# Nanobody variants against a Sulfuricurvum Spx/MgsR protein

The surface covered by the nanobody was a patch of helices and adjoining loops on an Spx/MgsR family RNA polymerase-binding regulatory protein from Sulfuricurvum. All structures and binding effects described here were predicted by computation, and none was measured.

Target sequence: MVRVFGIKNCDSVKKALQFLNAHSVPYEFHDFKTAPVGKEKISQWGRLVPVSTLFNTKGTTYRTLGLKSLALDDSGKIGWMSEHNLLIKRPVIESPKGLIVGFDPSQYEGIFAHAGQ

Starting nanobody sequence: QVQLVESGGGLVQPGGSLRLSCAASGFTLSSSRVRALGWFRQAPGQGLEAVAAIIGRTGSAYYADSVKGRFTISRDNSKNTLYLQMNSLRAEDTAVYYCAADLRDSPGDGDDEMYWGQGTLVTVSS

This is the structural model for those sequences.
């Protein structure tokens, strides 16, 4: 089962869903705003990809909280992401072939174009 | 209504110590509403910088590299007060220090509010 985590308004999420639909890949969408993920889920993701890969440093939340000046380790990043899911890069996709973070069409082609057939 | 009131600033010589206090009202520091508590500072002509923060219920503390080993953030839930212990002060620590609280004001997402105190001036000078 493919699960897509993000928010509805995100361009990267929209592009990801458009790709999955074009390749007839079924999925469930999980909206951070209505169904936030906790520390346990984020820790599981952090065992599958580097925690820095999950951590969104380009958004307003990162800037407003002043996180650039704090020396965060992986545990700190996981803690901050669990308190503010918008600190998680979007989308996060759980698939049978692994965890995919962000919209990367080359990576999607390798994973989903073959799965759709 | 949420309020944060800082105190404990003043003039201190290099190498000295100060303890800043931040009395909170309108919420409790131990509340599940609290995502983070922190201290920020702004030196003359500089931007606002996060100095120290406590994450939510766990109370894990994180510091800017410039203050690690010298500053300690803590809270006293019985007094509903956040502290910043500042040791080995240097001239570059001169700034207005602000207490801040990041609270959940709605279920589930980023419609949240950062609350700020008015600031307390710390001057490190001989």
């Amino acid at each position: 089962m493919v699960r897509v985590f993000g928010i509805k308004n995100c361009d990267s999420v929209k592009k990801a869903l458009q790709f999955l639909n074009a390749h007839s890949v079924p999925y469930e969408f999980h909206d951070f705003k209505t169904a936030p993920v906790g520390k346990e889920k984020i820790s599981q993701w952090g065992r599958l990809v580097p925690v820095s890969t999950l951590f969104n440093t380009k958004g307003t939340t990162y800037r407003t909280l002043g996180l650039k000046s704090l020396a965060l380790d992986d545990s700190g990043k996981i803690g901050w992401m669990s308190e503010h899911n918008l600190l998680i890069k979007r989308p996060v996709i759980e698939s049978p072939k692994g965890l995919i973070v962000g919209f990367d069409p080359s990576q999607y082609e390798g994973i989903f174009a073959h799965a759709g057939q | 209504q949420v309020q944060l009131v800082e105190s404990g600033g003043g003039l201190v010589q290099p190498g000295g110590s100060l303890r800043l206090s931040c009395a909170a009202s309108g919420f409790t520091l131990s509340s599940s509403r609290v995502r983070a508590l922190g201290w920020f500072r702004q030196a003359p002509g500089q931007g606002l910088e996060a100095v120290a923060a406590i994450i939510g219920r766990t109370g894990s503390a994180y510091y800017a590299d410039s203050v690690k080993g010298r500053f300690t953030i803590s809270r006293d839930n019985s007094k509903n007060t956040l502290y910043l212990q500042m040791n080995s002060l240097r001239a570059e620590d001169t700034a207005v220090y602000y207490c801040a609280a990041d609270l959940r004001d709605s279920p589930g997402d980023g419609d949240d509010e950062m609350y700020w105190g008015q600031g307390t001036l710390v001057t490190v000078s001989s």

Residues are numbered sequentially along each chain, without an antibody numbering scheme. Each mutant was made from the baseline, the best nanobody up to that point, and compared with it.

## The three CDR loops

The starting design could not be placed reliably on the target, so its contacts were unknown. The first mutant carried Arg35→Tyr in CDR1. Predicted binding was weaker. The placement stayed uncertain, leaving no contacts to explain the loss.

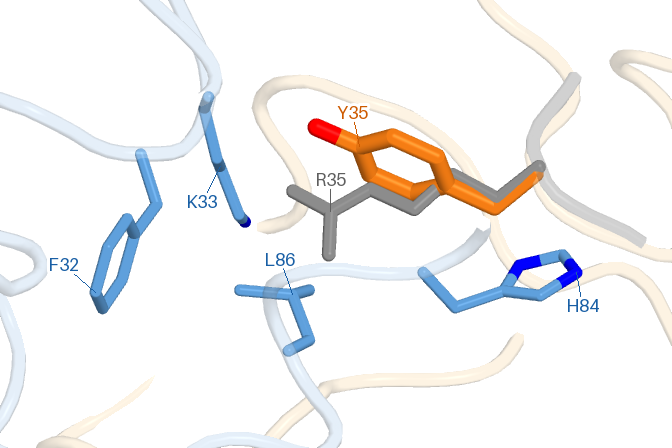
Arg35→Tyr near target Phe32, Lys33, His84 and Leu86, with the old binder laid onto the new pose, the old side chain gray, the new one orange and target residues blue. Only one of the repeated predictions is pictured each time, with dashes for its possible hydrogen bonds; the text follows the consensus of the predictions, so the two can differ.

Asp102→Ser replaced an acid in CDR3 with a small, neutral side chain. Computed binding went down, again without a dependable pose.

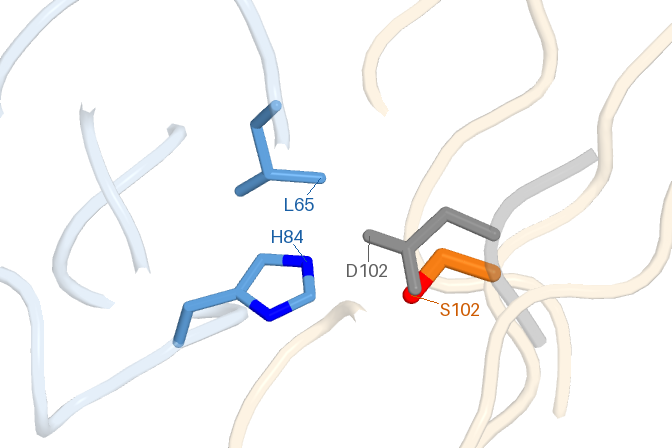
Asp102→Ser beside target Leu65 and His84.

In CDR2, Ile55→Gln exchanged a branched hydrocarbon for a polar amide. The predicted effect was negative, and the binding geometry remained unresolved.

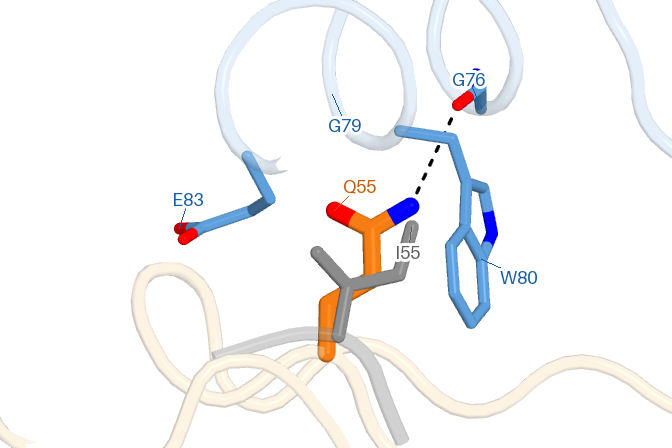
Ile55→Gln with target Gly76, Gly79, Trp80 and Glu83.

Asp102→Thr and Asp112→Glu together removed one CDR3 acid and lengthened another. The modelled interaction got weaker. With no settled pose, the loss could not be traced to either change.

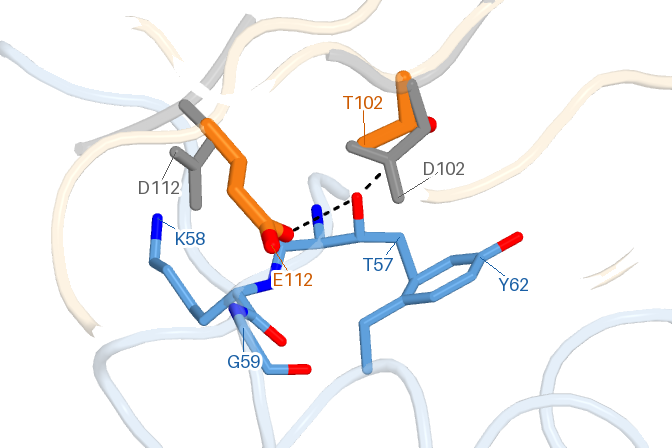
Asp102→Thr and Asp112→Glu near target Thr57, Lys58, Gly59 and Tyr62, with the old binder laid onto the new pose.

Asp112→Ser, also made in the starting design, shortened that side chain and removed its charge. Predicted binding was far stronger, and this mutant became the baseline. The nanobody now took a defined pose, with Ser112 against target Thr64. A small, neutral residue may have fitted where the carboxylate of Asp or Glu would be costly to shield from water.

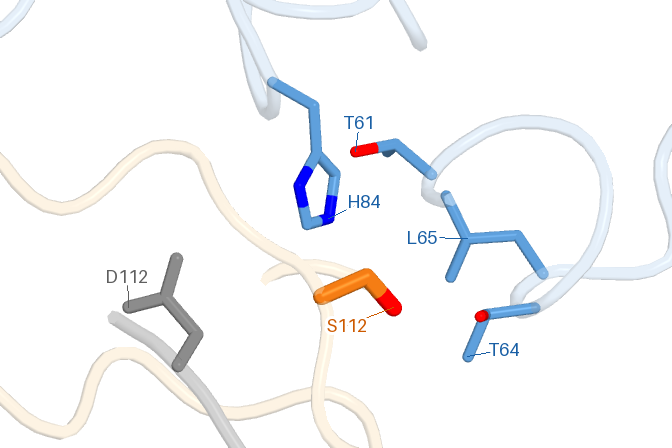
Asp112→Ser with target Thr61, Thr64, Leu65 and His84, the old binder overlaid on the new pose.

## CDR1 and CDR2

Leu29→Ile in CDR1 and Gly56→Val in CDR2 altered residues that had no lasting contact with the target. Computed binding went up, and both changes were carried forward. Neither new residue made a steady contact, but binder Ile55 gained packing against target Glu83, while binder Tyr62 lost a hydrogen bond to the backbone of target Gly76. The benefit was probably indirect, perhaps through loop shape, and could not be assigned to one change.

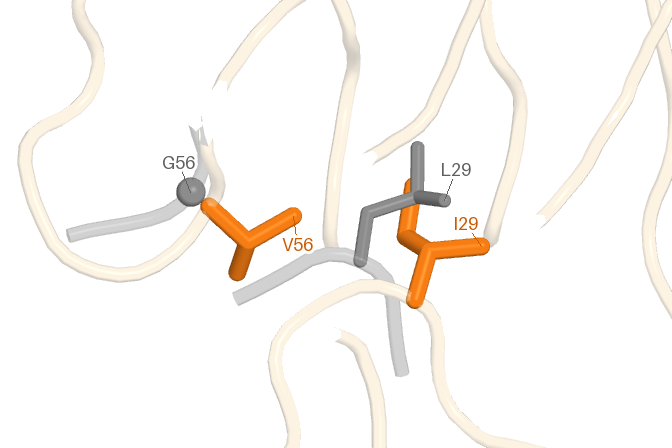
Leu29→Ile and Gly56→Val, with no target residue near enough to draw.

Thr28→Ser removed a methyl group from a CDR1 residue that also lacked a steady target contact. Predicted binding was essentially unchanged, and the baseline kept Thr28. Serine found no partner either, consistent with a position outside the interface.

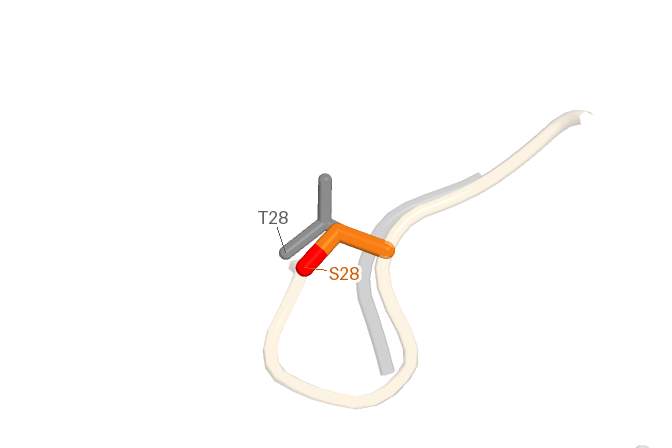
Thr28→Ser, with no target residue in drawing range.

## Around target His84 and Trp80

Asp102→Leu was paired with Asp111→Ser in CDR3. Asp102 had rested against target Leu65 and His84 and hydrogen-bonded to the histidine, whereas Asp111 had only grazed target Thr61, His84 and Leu86. The result was a large predicted loss. Leu102 touched only Leu65 and Ser111 had no steady partner, although binder Arg57 gained a hydrogen bond to target Ser82 and binder Met114 met target Leu65. Leucine's inability to hydrogen-bond to His84 was a plausible cause, but the change at 111 may have contributed.

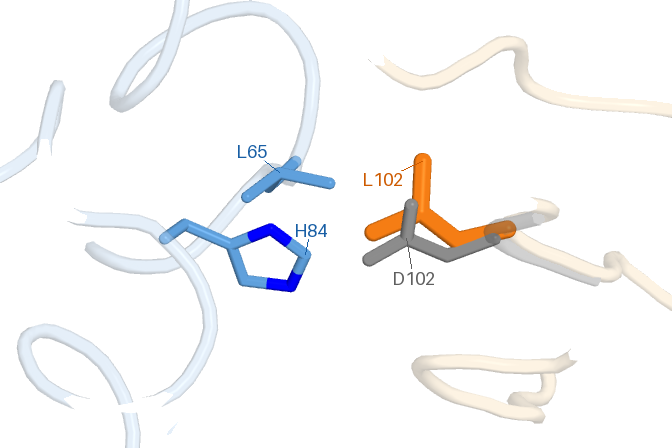
Asp102→Leu beside target Leu65 and His84.

The next mutant combined Ala53→Val in CDR2 with Arg104→Lys in CDR3. Ala53 had lain against target Trp80, and Arg104 had formed a salt bridge with target Glu83. The modelled interaction got far weaker, and no reliable pose remained. Valine may have crowded the tryptophan, the shorter lysine may have missed the glutamate, or both.

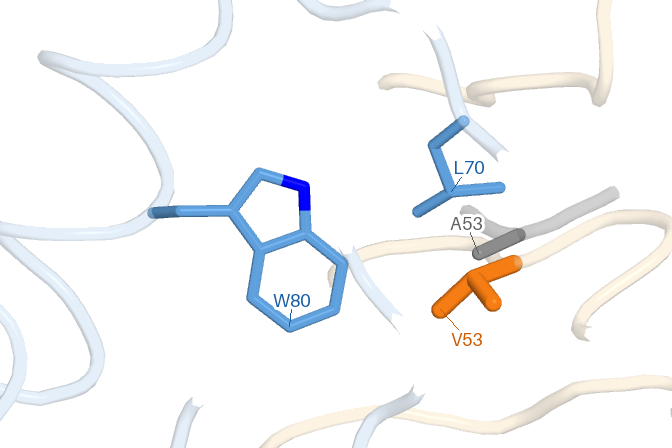
Ala53→Val near target Leu70 and Trp80.

Tyr62→Leu replaced a CDR2 ring that had packed against target Leu72, Gly76 and Trp80. Computed binding fell sharply, and the nanobody's placement became uncertain. Hydrophobic character alone was apparently insufficient, perhaps because leucine lacks the reach and flat face of the ring.

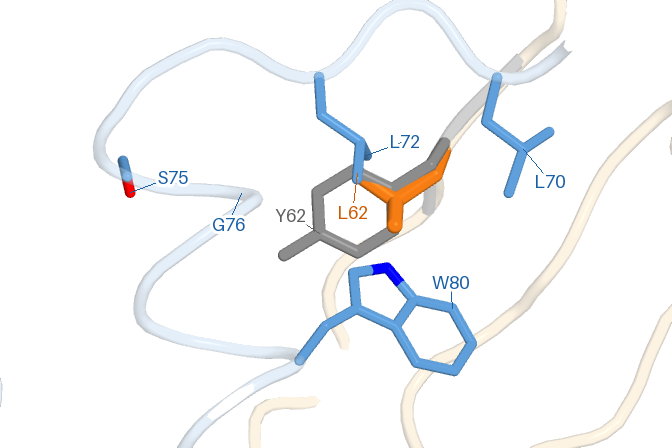
Tyr62→Leu, laid onto the earlier pose, among target Leu70, Leu72, Gly76 and Trp80.

Tyr62→Arg put a long, charged side chain in place of the same ring. Predicted binding was far weaker, with no trustworthy pose. A charge was probably a poor match for this largely nonpolar patch.

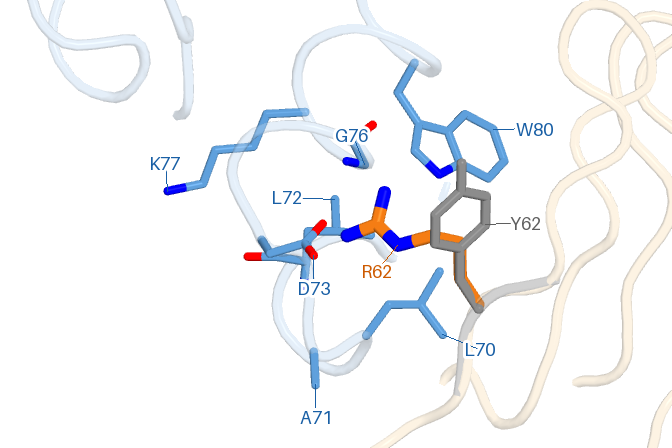
Tyr62→Arg, laid onto the earlier pose, near target Leu72, Asp73, Gly76, Lys77 and Trp80.

## Around target Glu83

Arg57→Lys and Arg104→Lys preserved the charge of binder residues that had both formed salt bridges with target Glu83, with Arg57 also packing against it. The predicted effect was strongly negative. Lys57 only brushed the glutamate, Lys104 had no steady contact, and binder Met114 came away from target Thr64. Positive charge seemed not to be enough without arginine's length and broad guanidinium group, at one or both positions.

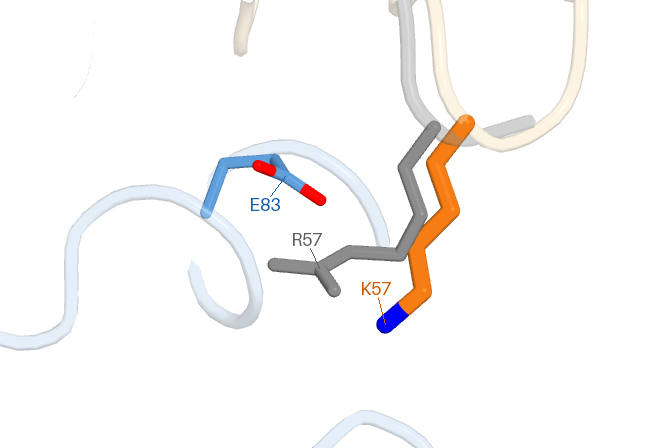
Arg57→Lys beside target Glu83.

Arg35→Tyr was combined with Asp111→Ser. Arg35 had packed against target Glu83 and His84 and hydrogen-bonded to the Glu83 backbone, while Asp111 had made only glancing contacts. Computed binding dropped steeply, and the pose was no longer defined. Losing the arginine's contacts was a likely reason, in keeping with the earlier predicted loss for Arg35→Tyr alone, though Ser111 could not be cleared.

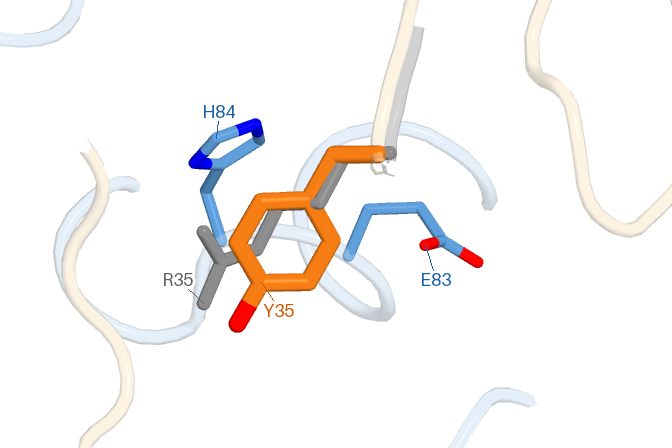
Arg35→Tyr with target Glu83 and His84.

Arg104→Tyr, made alone, replaced the CDR3 salt-bridge partner of target Glu83 with a neutral ring. A large predicted loss followed. Tyr104 held no steady contact and the pose shifted, separating binder Ala36, Phe40 and Ala50 from target Trp80, Leu65 and Gly66, respectively. This suggested that the salt bridge helped orient the whole nanobody.

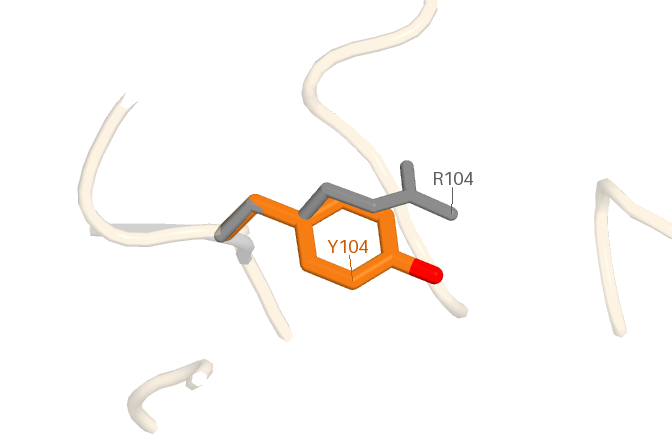
Arg104→Tyr, with the old binder laid onto the new pose and no target residue close enough to show.

## The patch at target Leu72 and Trp80

Ala36→Leu in CDR1 and Tyr62→Pro changed residues that had both touched target Trp80, the tyrosine also reaching target Leu72 and Gly76. The modelled interaction became much weaker, and the nanobody could not be placed with confidence. Leucine may have been too bulky, while proline removed the aromatic ring and may have distorted the backbone.

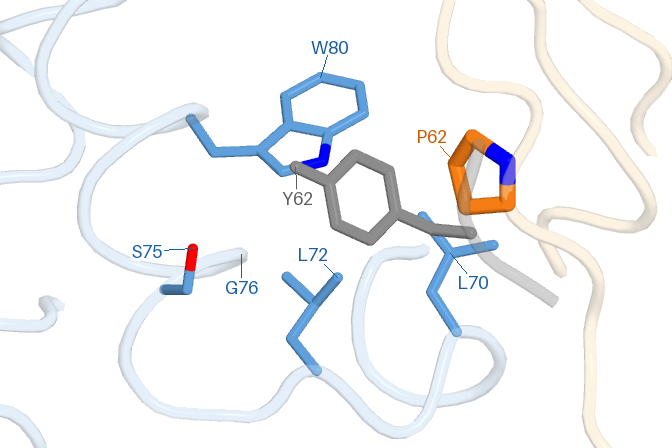
Tyr62→Pro among target Leu70, Leu72, Gly76 and Trp80.

Ile55→Met and Tyr62→Phe were made together. Ile55 had lain against target Gly79, Trp80 and Glu83, next to the patch covered by the tyrosine. Predicted binding was far weaker. Yet both new residues kept the old partners, and Phe62 added target Leu70, although binder Arg57 lost its packing against target Glu83. These contacts did not explain so large a loss.

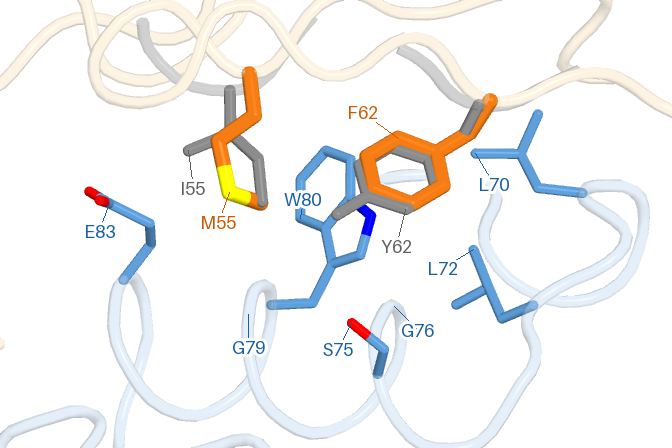
Ile55→Met and Tyr62→Phe with target Leu70, Leu72, Gly76, Gly79, Trp80 and Glu83.

## Along CDR3

Asp102→Pro was paired with Asp105→Ser. Asp102 had touched target Leu65 and hydrogen-bonded to target His84, whereas Asp105 had no regular partner. Computed binding went down by a wide margin, and no dependable pose emerged. Proline could not supply that hydrogen bond and may have bent the loop, though its effect was not separated from that of Ser105.

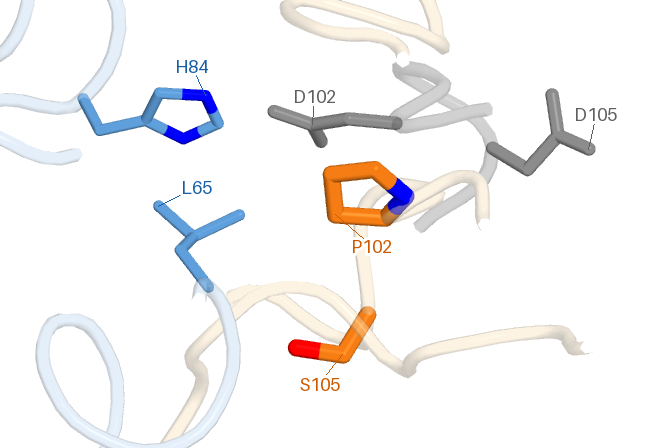
Asp102→Pro and Asp105→Ser with target Leu65 and His84.

Asp109→Ser and Gly110→Pro changed adjacent residues, neither of which had steadily touched the target. The predicted effect was positive, and both entered the baseline. Ser109 remained free, but Pro110 packed against target Lys33, and binder Asp111 formed a salt bridge with that lysine. Binder Arg35 gained a salt bridge to target Glu83, while binder Arg57 traded its packing on Glu83 for a hydrogen bond to target Ser82. Proline may have stiffened the loop in a useful shape, and removing an acid may also have helped.

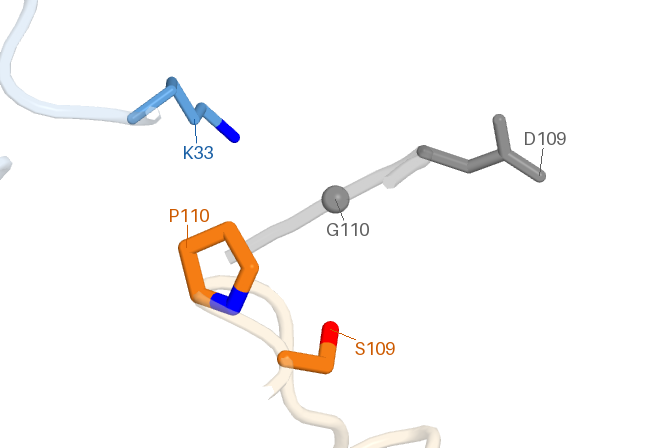
Asp109→Ser and Gly110→Pro near target Lys33, with the old binder laid onto the new pose.

## The whole interface

The best design of the series carried Leu29→Ile, Gly56→Val, Asp109→Ser, Gly110→Pro and Asp112→Ser. Its predicted binding was far stronger than that of the start, and its interface was modelled with confidence.

Final nanobody sequence: QVQLVESGGGLVQPGGSLRLSCAASGFTISSSRVRALGWFRQAPGQGLEAVAAIIVRTGSAYYADSVKGRFTISRDNSKNTLYLQMNSLRAEDTAVYYCAADLRDSPGSPDSEMYWGQGTLVTVSS

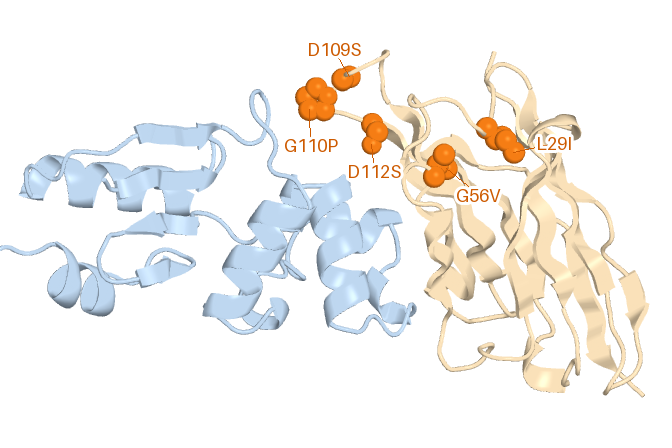
The final complex, with the target pale blue, the binder pale orange and side chains that differ from the start as orange spheres.

The predictions favored close nonpolar packing around target Trp80, supplied by small alanines at binder positions 36 and 53, isoleucine at 55 and tyrosine at 62. Beside this patch, they favored arginines at binder positions 35, 57 and 104 converging on target Glu83, and an aspartate at 102 to hydrogen-bond to target His84. Framework residues Phe40, Ala50 and Asp65 extended the interface across target Leu65, Gly66 and Ser69 to Ala71, but were never varied.

In CDR3, the predictions favored a small, neutral residue at 112, along with a Ser109–Pro110–Asp111 segment that met target Lys33. They disfavored an acid at 112, leucine or arginine at 62, and tyrosine in place of Arg35 or Arg104, and every mutant that replaced Asp102 showed a predicted loss. Bulkier residues at 36 and 53, lysine at 57 and 104, and methionine at 55 with phenylalanine at 62 also appeared best avoided, although that evidence came only from paired changes.